Q: What are the target and the starting antibody?

The target, a Rieske domain-containing protein from Caldimicrobium: MKRRDFLKFLGFFSIGFFGFLGLQNLAYLSRPAPKKIFLSKSDLEKIKTLYLGEDFILVKKEIGYLSFSRRCPHLGCKLNFDPERELIVCPCHQSKFTLQGKFLEGPAKKDLRKIPSKLKDEGLEVELT

The starting Fv: VH: QVQLQESGPGLVAPSQSLSITCTVSGFSLSDAKVNWVRQPPGKGLEWLGMIKEDGDTHYNSALKSRLSISKDNSKSQVFLKMNSLHTDDTARYYCARRYDGDMAYWGQGTTLTVSS VL: DIVLTQSPASLSASVGETVTITCRASGNIKNRLAWYQQKQGKSPQLLVYYANVLWDGVPSRFSGSGSGTQYSLKINSLQPDDFGSYYCQHNDNYPLTFGGGTKLEIK

Folding the sequences together gives this model.
Amino acid sequence: MKRRDFLKFLGFFSIGFFGFLGLQNLAYLSRPAPKKIFLSKSDLEKIKTLYLGEDFILVKKEIGYLSFSRRCPHLGCKLNFDPERELIVCPCHQSKFTLQGKFLEGPAKKDLRKIPSKLKDEGLEVELT
Amino acid sequence: QVQLQESGPGLVAPSQSLSITCTVSGFSLSDAKVNWVRQPPGKGLEWLGMIKEDGDTHYNSALKSRLSISKDNSKSQVFLKMNSLHTDDTARYYCARRYDGDMAYWGQGTTLTVSS
Amino acid sequence: DIVLTQSPASLSASVGETVTITCRASGNIKNRLAWYQQKQGKSPQLLVYYANVLWDGVPSRFSGSGSGTQYSLKINSLQPDDFGSYYCQHNDNYPLTFGGGTKLEIK
Repeated sequence: MKRRDFLKFLGFFSIGFFGFLGLQNLAYLSRPAPKKIFLSKSDLEKIKTLYLGEDFILVKKEIGYLSFSRRCPHLGCKLNFDPERELIVCPCHQSKFTLQGKFLEGPAKKDLRKIPSKLKDEGLEVELT
Repeated sequence: QVQLQESGPGLVAPSQSLSITCTVSGFSLSDAKVNWVRQPPGKGLEWLGMIKEDGDTHYNSALKSRLSISKDNSKSQVFLKMNSLHTDDTARYYCARRYDGDMAYWGQGTTLTVSS
Repeated sequence: DIVLTQSPASLSASVGETVTITCRASGNIKNRLAWYQQKQGKSPQLLVYYANVLWDGVPSRFSGSGSGTQYSLKINSLQPDDFGSYYCQHNDNYPLTFGGGTKLEIK
């Protein structure tokens, strides 16, 4: 291999490597920001046992709240609530979960996905990820 | 935070009626199910009944004819009434809040003695 | 009505030992079984619900297991504070019923 051909070869791979790193940084910077949903104090006061949002579930605790994805871990069906049994239930395949998001039975076989939430003086902020 | 406190007459004669009050704080009775449980001296726990958020009730099968559970949401009070008392009704009486399906929060209980 | 039979009725054990208490239901209760601890002179306290889910703040040395009609509570590495009475209870259907209890005493 001639010295000139070797230097061209090294230059090509160096450009490719730094181009790849640049694209990775651009992809990272372009990712969408997490959605945030806010529930006021008056919204929170209306909650009895839990609140079923479009894409999240908010469970009232003695102190504060737990927030979960409303999508079943099995196939993403919207979860519902059984008030008599106090269970979170998937209507599609009958997976069942506790108010703490713990898997009980059914094809889901995993706990509910927790969603970050933050209690503030003016209400509760839920960060959909 | 969540607290339940029972109060009752302490001593009642046989054939009389009992009323025990459970006063709650830290939660609303319109949002909760409340159970009544008793424990005779030196014996186990016996479920008496419960009242739901909407006022519906369920009772121990053996005691159903003598029991009545009611509540006053505005006073944060649940009432246990029992007629035709016997000495066998001597026990410690508890109220307990159902949460996540089971009795997670209990009062300290109040003792009822049924004696002449 | 569902009858819950606890075994043993009483048990003596030393600090550091592991014990198991059983609860047999007269019919399938679909894992809707709770375990309560009652220390002398105190109110009952919830330990385990839905057969195997620990209540908030309960030490991980407690564990529940079972299904159908057969359930167990296991206590690893007994501590002095664990001595007292234990009750199972079902909430599958009305009426709710308790087991007869198990008294856990220091040896």

A: The binder has a heavy chain (HC) and a light chain (LC), each numbered sequentially. Residues without a chain label belong to the target. Every structure and binding outcome here is a prediction from modeled complexes, not a measurement.

Q: Where does the antibody sit?

A: It covers a patch of loops and short strands. One stretch, P83 to L87, contains the charged run E84, R85 and E86. Another, T98 to L104, mixes leucines with polar residues, and K48 and K60 to E62 lie alongside. At the start, CDR-H3 reaches both main stretches, CDR-L3 meets E84 and R85, and CDR-L2 lies against L87, K102 and L104.

Q: What happens with LC N52R and LC L54H together, both in CDR-L2?

A: Predicted binding is stronger. Neither original residue has a steady contact. LC R52 now hydrogen-bonds to the backbone of F103 and L104, LC H54 grazes Q100, and HC D100 gains contact with T98. Arginine's long reach and multiple donors suit exposed backbone carbonyls, but the changes arrive together, so neither gets sole credit. This candidate becomes the current lead.

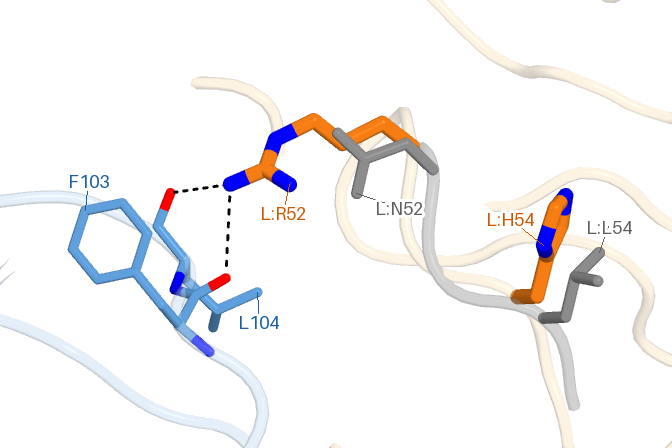
LC N52R and LC L54H near F103 and L104, with old side chains in gray, new ones in orange and target residues in blue. Dashes in these pictures mark polar contacts in a single prediction; the discussion ignores those that don't recur across predictions.

Q: What about HC D56T, in CDR-H2?

A: The change is predicted to be harmless, but brings no gain. Neither aspartate nor threonine holds a steady contact with the target, which probably explains why the charge matters little. The current lead stays.

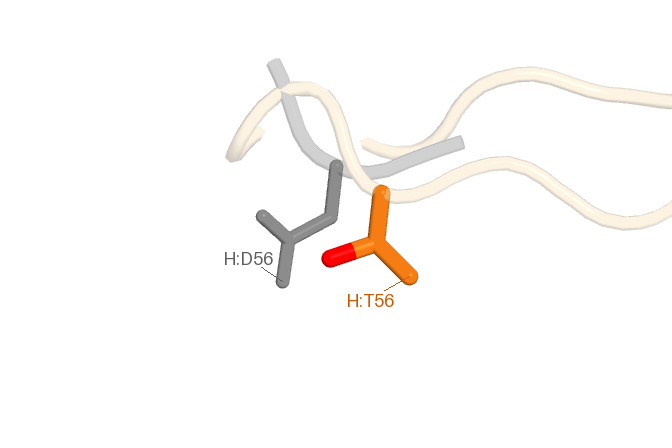
HC D56T, with no target residue close enough to be drawn.

Q: And LC D92N, in CDR-L3?

A: It ranks about the same and is not kept. The aspartate forms a salt bridge with R85 in the starting design, but in the current lead it makes only a backbone hydrogen bond to that residue. Asparagine preserves this bond, so the negative charge appears dispensable.

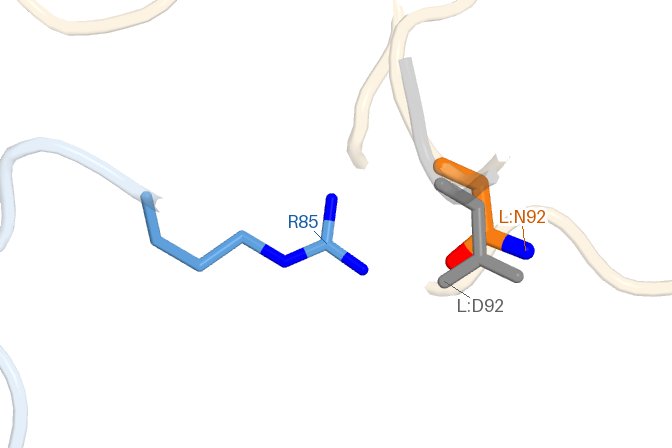
LC D92N beside R85.

Q: How does HC D31S, in CDR-H1, fare when paired with LC Y50F, in CDR-L2?

A: The pair ranks lower and is dropped. HC S31 rests against K48 as the aspartate does, though without a negative charge near that lysine. LC F50 still meets L104 but lacks the hydroxyl, and the tyrosine's hydrogen bond to E105 disappears. Either change could be responsible.

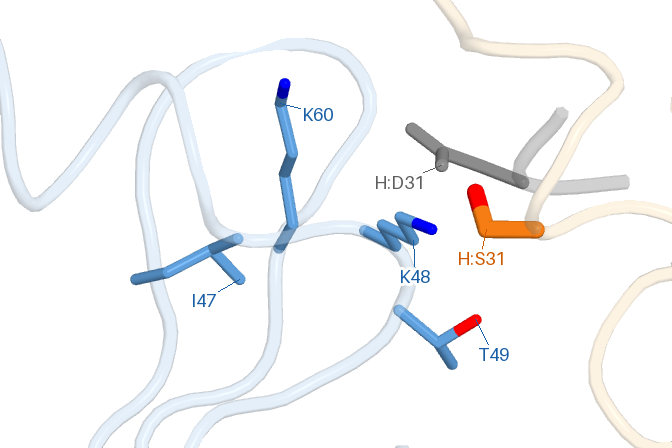
HC D31S with I47, K48, T49 and K60.

Q: What does LC D56Y do in CDR-L2?

A: The model makes this candidate more likely to bind. The aspartate only brushes Q100, whereas tyrosine lies against both K61 and Q100. Nearby, LC V53 gains contact with T98, and LC H54 forms a backbone hydrogen bond to Q100. A broad ring can cover the hydrocarbon portions of lysine and glutamine, which may seat the whole loop more snugly. It joins the earlier CDR-L2 changes in the current lead.

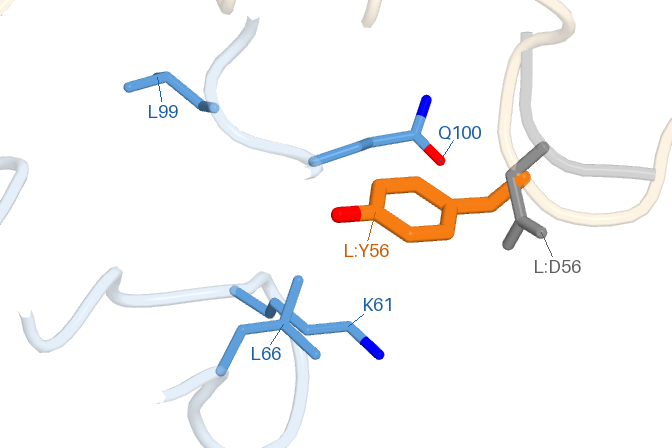
LC D56Y among K61, L66, L99 and Q100.

Q: What comes of HC G101Y, in CDR-H3?

A: Predicted binding is far weaker. Glycine makes a backbone hydrogen bond to E86, while tyrosine loses it and only skims R85, E86 and L87. HC Y99 also loses L99, HC D100 loses T98, and LC D92 loses its backbone bond to R85. The loop apparently needs a close approach here that a large ring obstructs. Glycine stays.

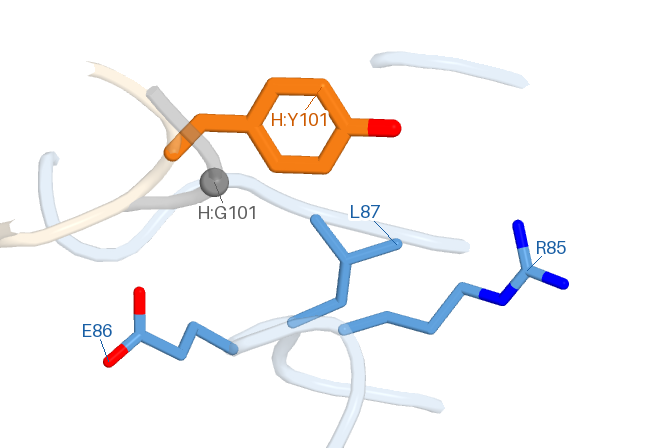
HC G101Y next to R85, E86 and L87.

Q: How about LC Y50V?

A: That candidate ranks much lower and is set aside. In the current lead, the tyrosine spans L87 and L104, but valine reaches only L104. Contacts from LC R32 to R85 and from LC V53 to T98 also vanish. Valine is hydrophobic, yet seems too short to bridge the two leucines.

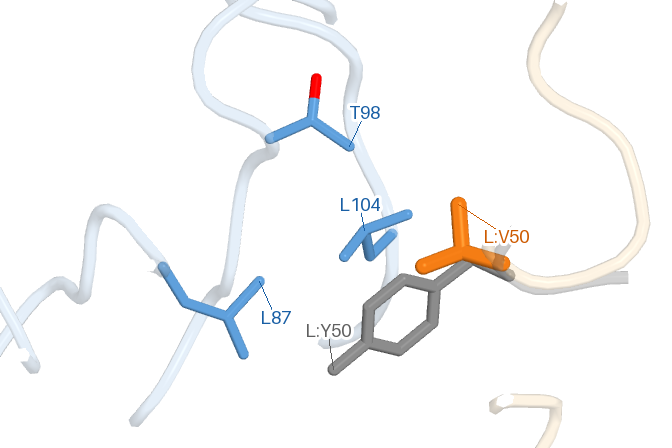
LC Y50V with L87, T98 and L104.

Q: What is the result of HC D100A, in CDR-H3?

A: It is predicted to be harmful. Alanine retains the backbone bond to E86 and contact with L99, but gives up the aspartate's contact with T98 and its hydrogen bond to the L99 backbone. Elsewhere, LC Y56 gains L66 and HC V2 no longer nestles against E62. The missing bond is a plausible cause, since a methyl group cannot accept one. The current lead keeps its aspartate.

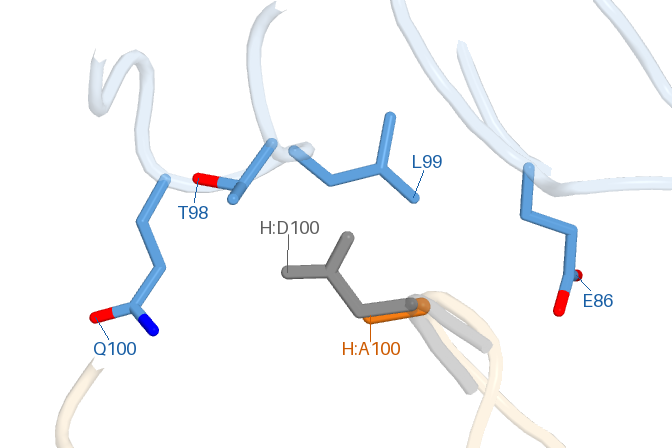
HC D100A with E86, T98, L99 and Q100.

Q: And HC D100E at the same position?

A: This candidate is far less likely to bind, by the model, and is rejected. Glutamate keeps the E86 backbone bond and L99 contact, and adds a salt bridge with K61, to which LC Y56 now hydrogen-bonds too. Like alanine, however, it loses T98 and the bond to the L99 backbone. HC Y105 also leaves E62, and LC V53 leaves K102. Together, the two substitutions suggest that aspartate's exact reach matters more than charge alone.

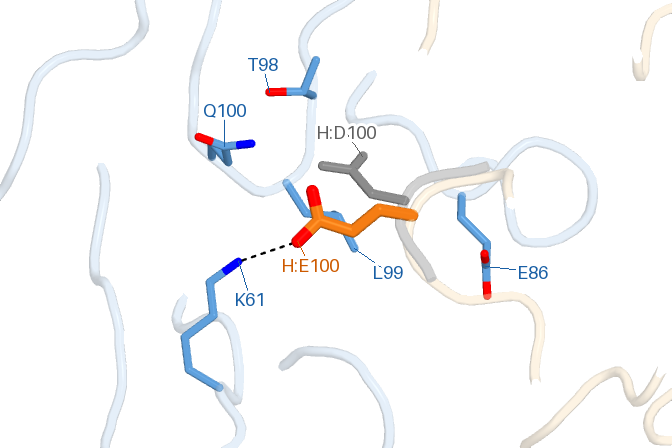
HC D100E with K61, E86, T98, L99 and Q100.

Q: What happens with HC K33Y, in CDR-H1?

A: The change is predicted to be helpful. Lysine hydrogen-bonds to the P83 backbone and leans on E84, whereas tyrosine hydrogen-bonds to E84. HC R98 takes up the P83 backbone bond, settles against E86 and no longer sits near the positive R85, although LC Y94 loses its bond to E84. The benefit may come from a neutral donor letting HC R98 find a better position. The current lead now includes this tyrosine.

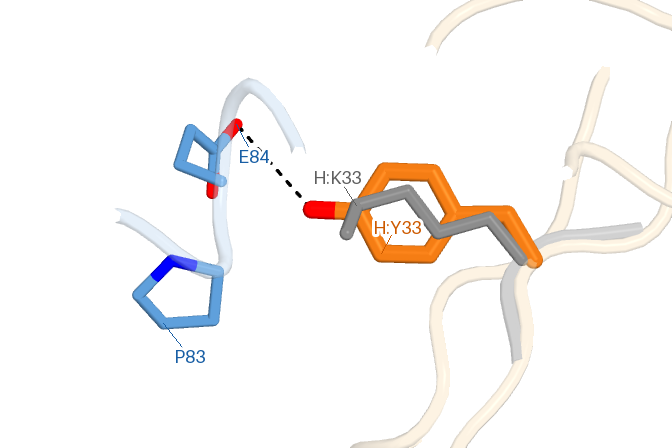
HC K33Y beside P83 and E84.

Q: What about combining HC D100E with LC Y56R?

A: Predicted binding is much weaker, so neither is kept. HC E100 again lacks the T98 contact and L99 backbone bond. LC R56 trades the ring's contacts with K61 and Q100 for a salt bridge with E62, and LC D92 forms one with R85. Meanwhile, HC Y33 loses its bond to E84, and HC Y99 loses K60 and L99. HC D100E already ranks far lower alone, so the arginine's own effect is unclear.

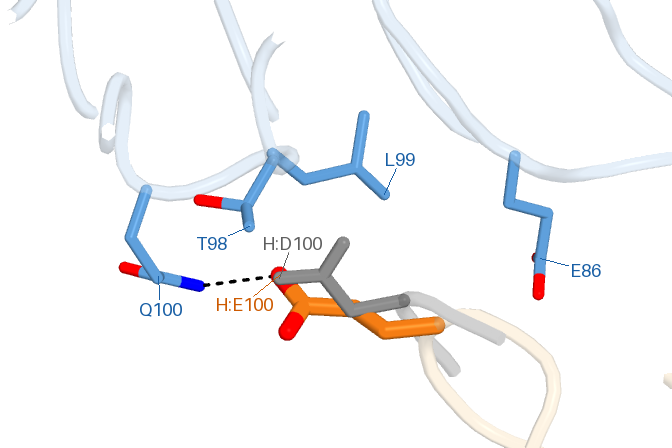
HC D100E with E86, T98, L99 and Q100.

Q: How does HC R98V, in CDR-H3, turn out?

A: It ranks far lower and is discarded. The arginine hydrogen-bonds to the backbone of P83 and E84, lies along E86 and forms a salt bridge with it. Valine has neither the charge nor the side-chain donors for this, a likely reason for the drop. The model cannot place this candidate reliably, so its contacts are unknown.

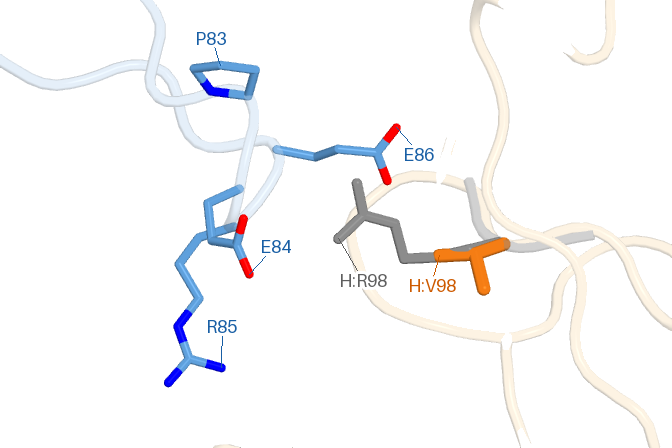
HC R98V laid onto the earlier design's pose, with P83, E84, R85 and E86.

Q: What does LC Y50A give?

A: Weaker predicted binding, and the tyrosine stays. Alanine loses L87 and only grazes T98 and L104. LC V53 loses T98, and LC N91 loses its backbone bond to R85. However, LC N31 gains a bond to the L104 backbone, and LC R32 a salt bridge with E105. These may explain why the drop is smaller than with valine, though the two are compared with different leads. Neither small residue spans both leucines.

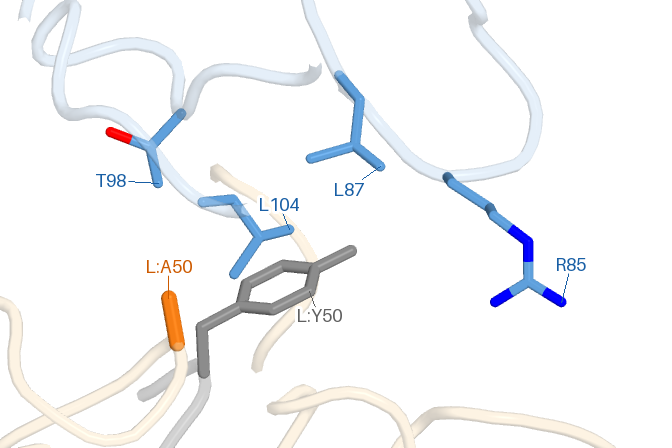
LC Y50A with R85, L87, T98 and L104.

Q: And LC W55L, in CDR-L2?

A: It is predicted to be very harmful and is not adopted. Both residues make only glancing contact with Q100, so their direct contacts do not explain the result. The losses fall on the other chain: HC V2 and HC Y105 stop resting against E62, and HC Y99 loses its bond to the K60 backbone. Tryptophan may brace the heavy chain in position.

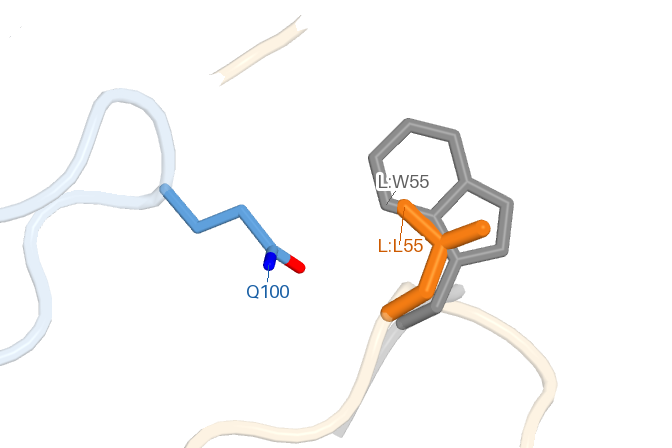
LC W55L near Q100.

Q: Which design ranks highest overall?

A: The one carrying HC K33Y, LC N52R, LC L54H and LC D56Y. It ranks far higher than the start, and its predicted interface is confident.

Its sequence: VH: QVQLQESGPGLVAPSQSLSITCTVSGFSLSDAYVNWVRQPPGKGLEWLGMIKEDGDTHYNSALKSRLSISKDNSKSQVFLKMNSLHTDDTARYYCARRYDGDMAYWGQGTTLTVSS VL: DIVLTQSPASLSASVGETVTITCRASGNIKNRLAWYQQKQGKSPQLLVYYARVHWYGVPSRFSGSGSGTQYSLKINSLQPDDFGSYYCQHNDNYPLTFGGGTKLEIK

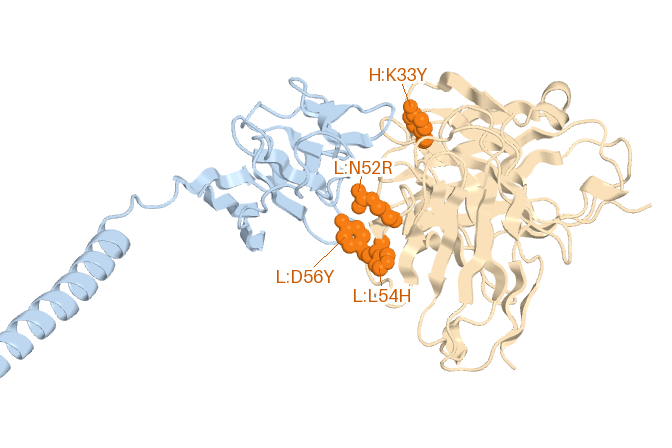
The whole final complex, with the target in pale blue, the binder in pale orange and side chains that differ from the start as orange spheres.

Q: What does this target want from a binder?

A: The predictions favor a close fit to its backbone, centered on CDR-H3. That means arginine at HC 98 for P83, E84 and E86, a short aspartate at HC 100 for T98 and L99, and glycine at HC 101 beside E86. They prefer tyrosine at HC 33 to bond with E84, at LC 50 to span L87 and L104, and at LC 56 to cover K61 and Q100. LC R52, reaching the F103 and L104 backbone, and LC H54, beside Q100, are favored as a pair. HC 56 and LC 92 tolerate the neutral replacements tried.

The predictions argue against bulk at HC 101, a longer or shorter side chain at HC 100, and small residues at HC 98 or LC 50. They also discourage replacing LC W55 just because it has little target contact, or accepting a new salt bridge at the cost of existing backbone bonds and close packing.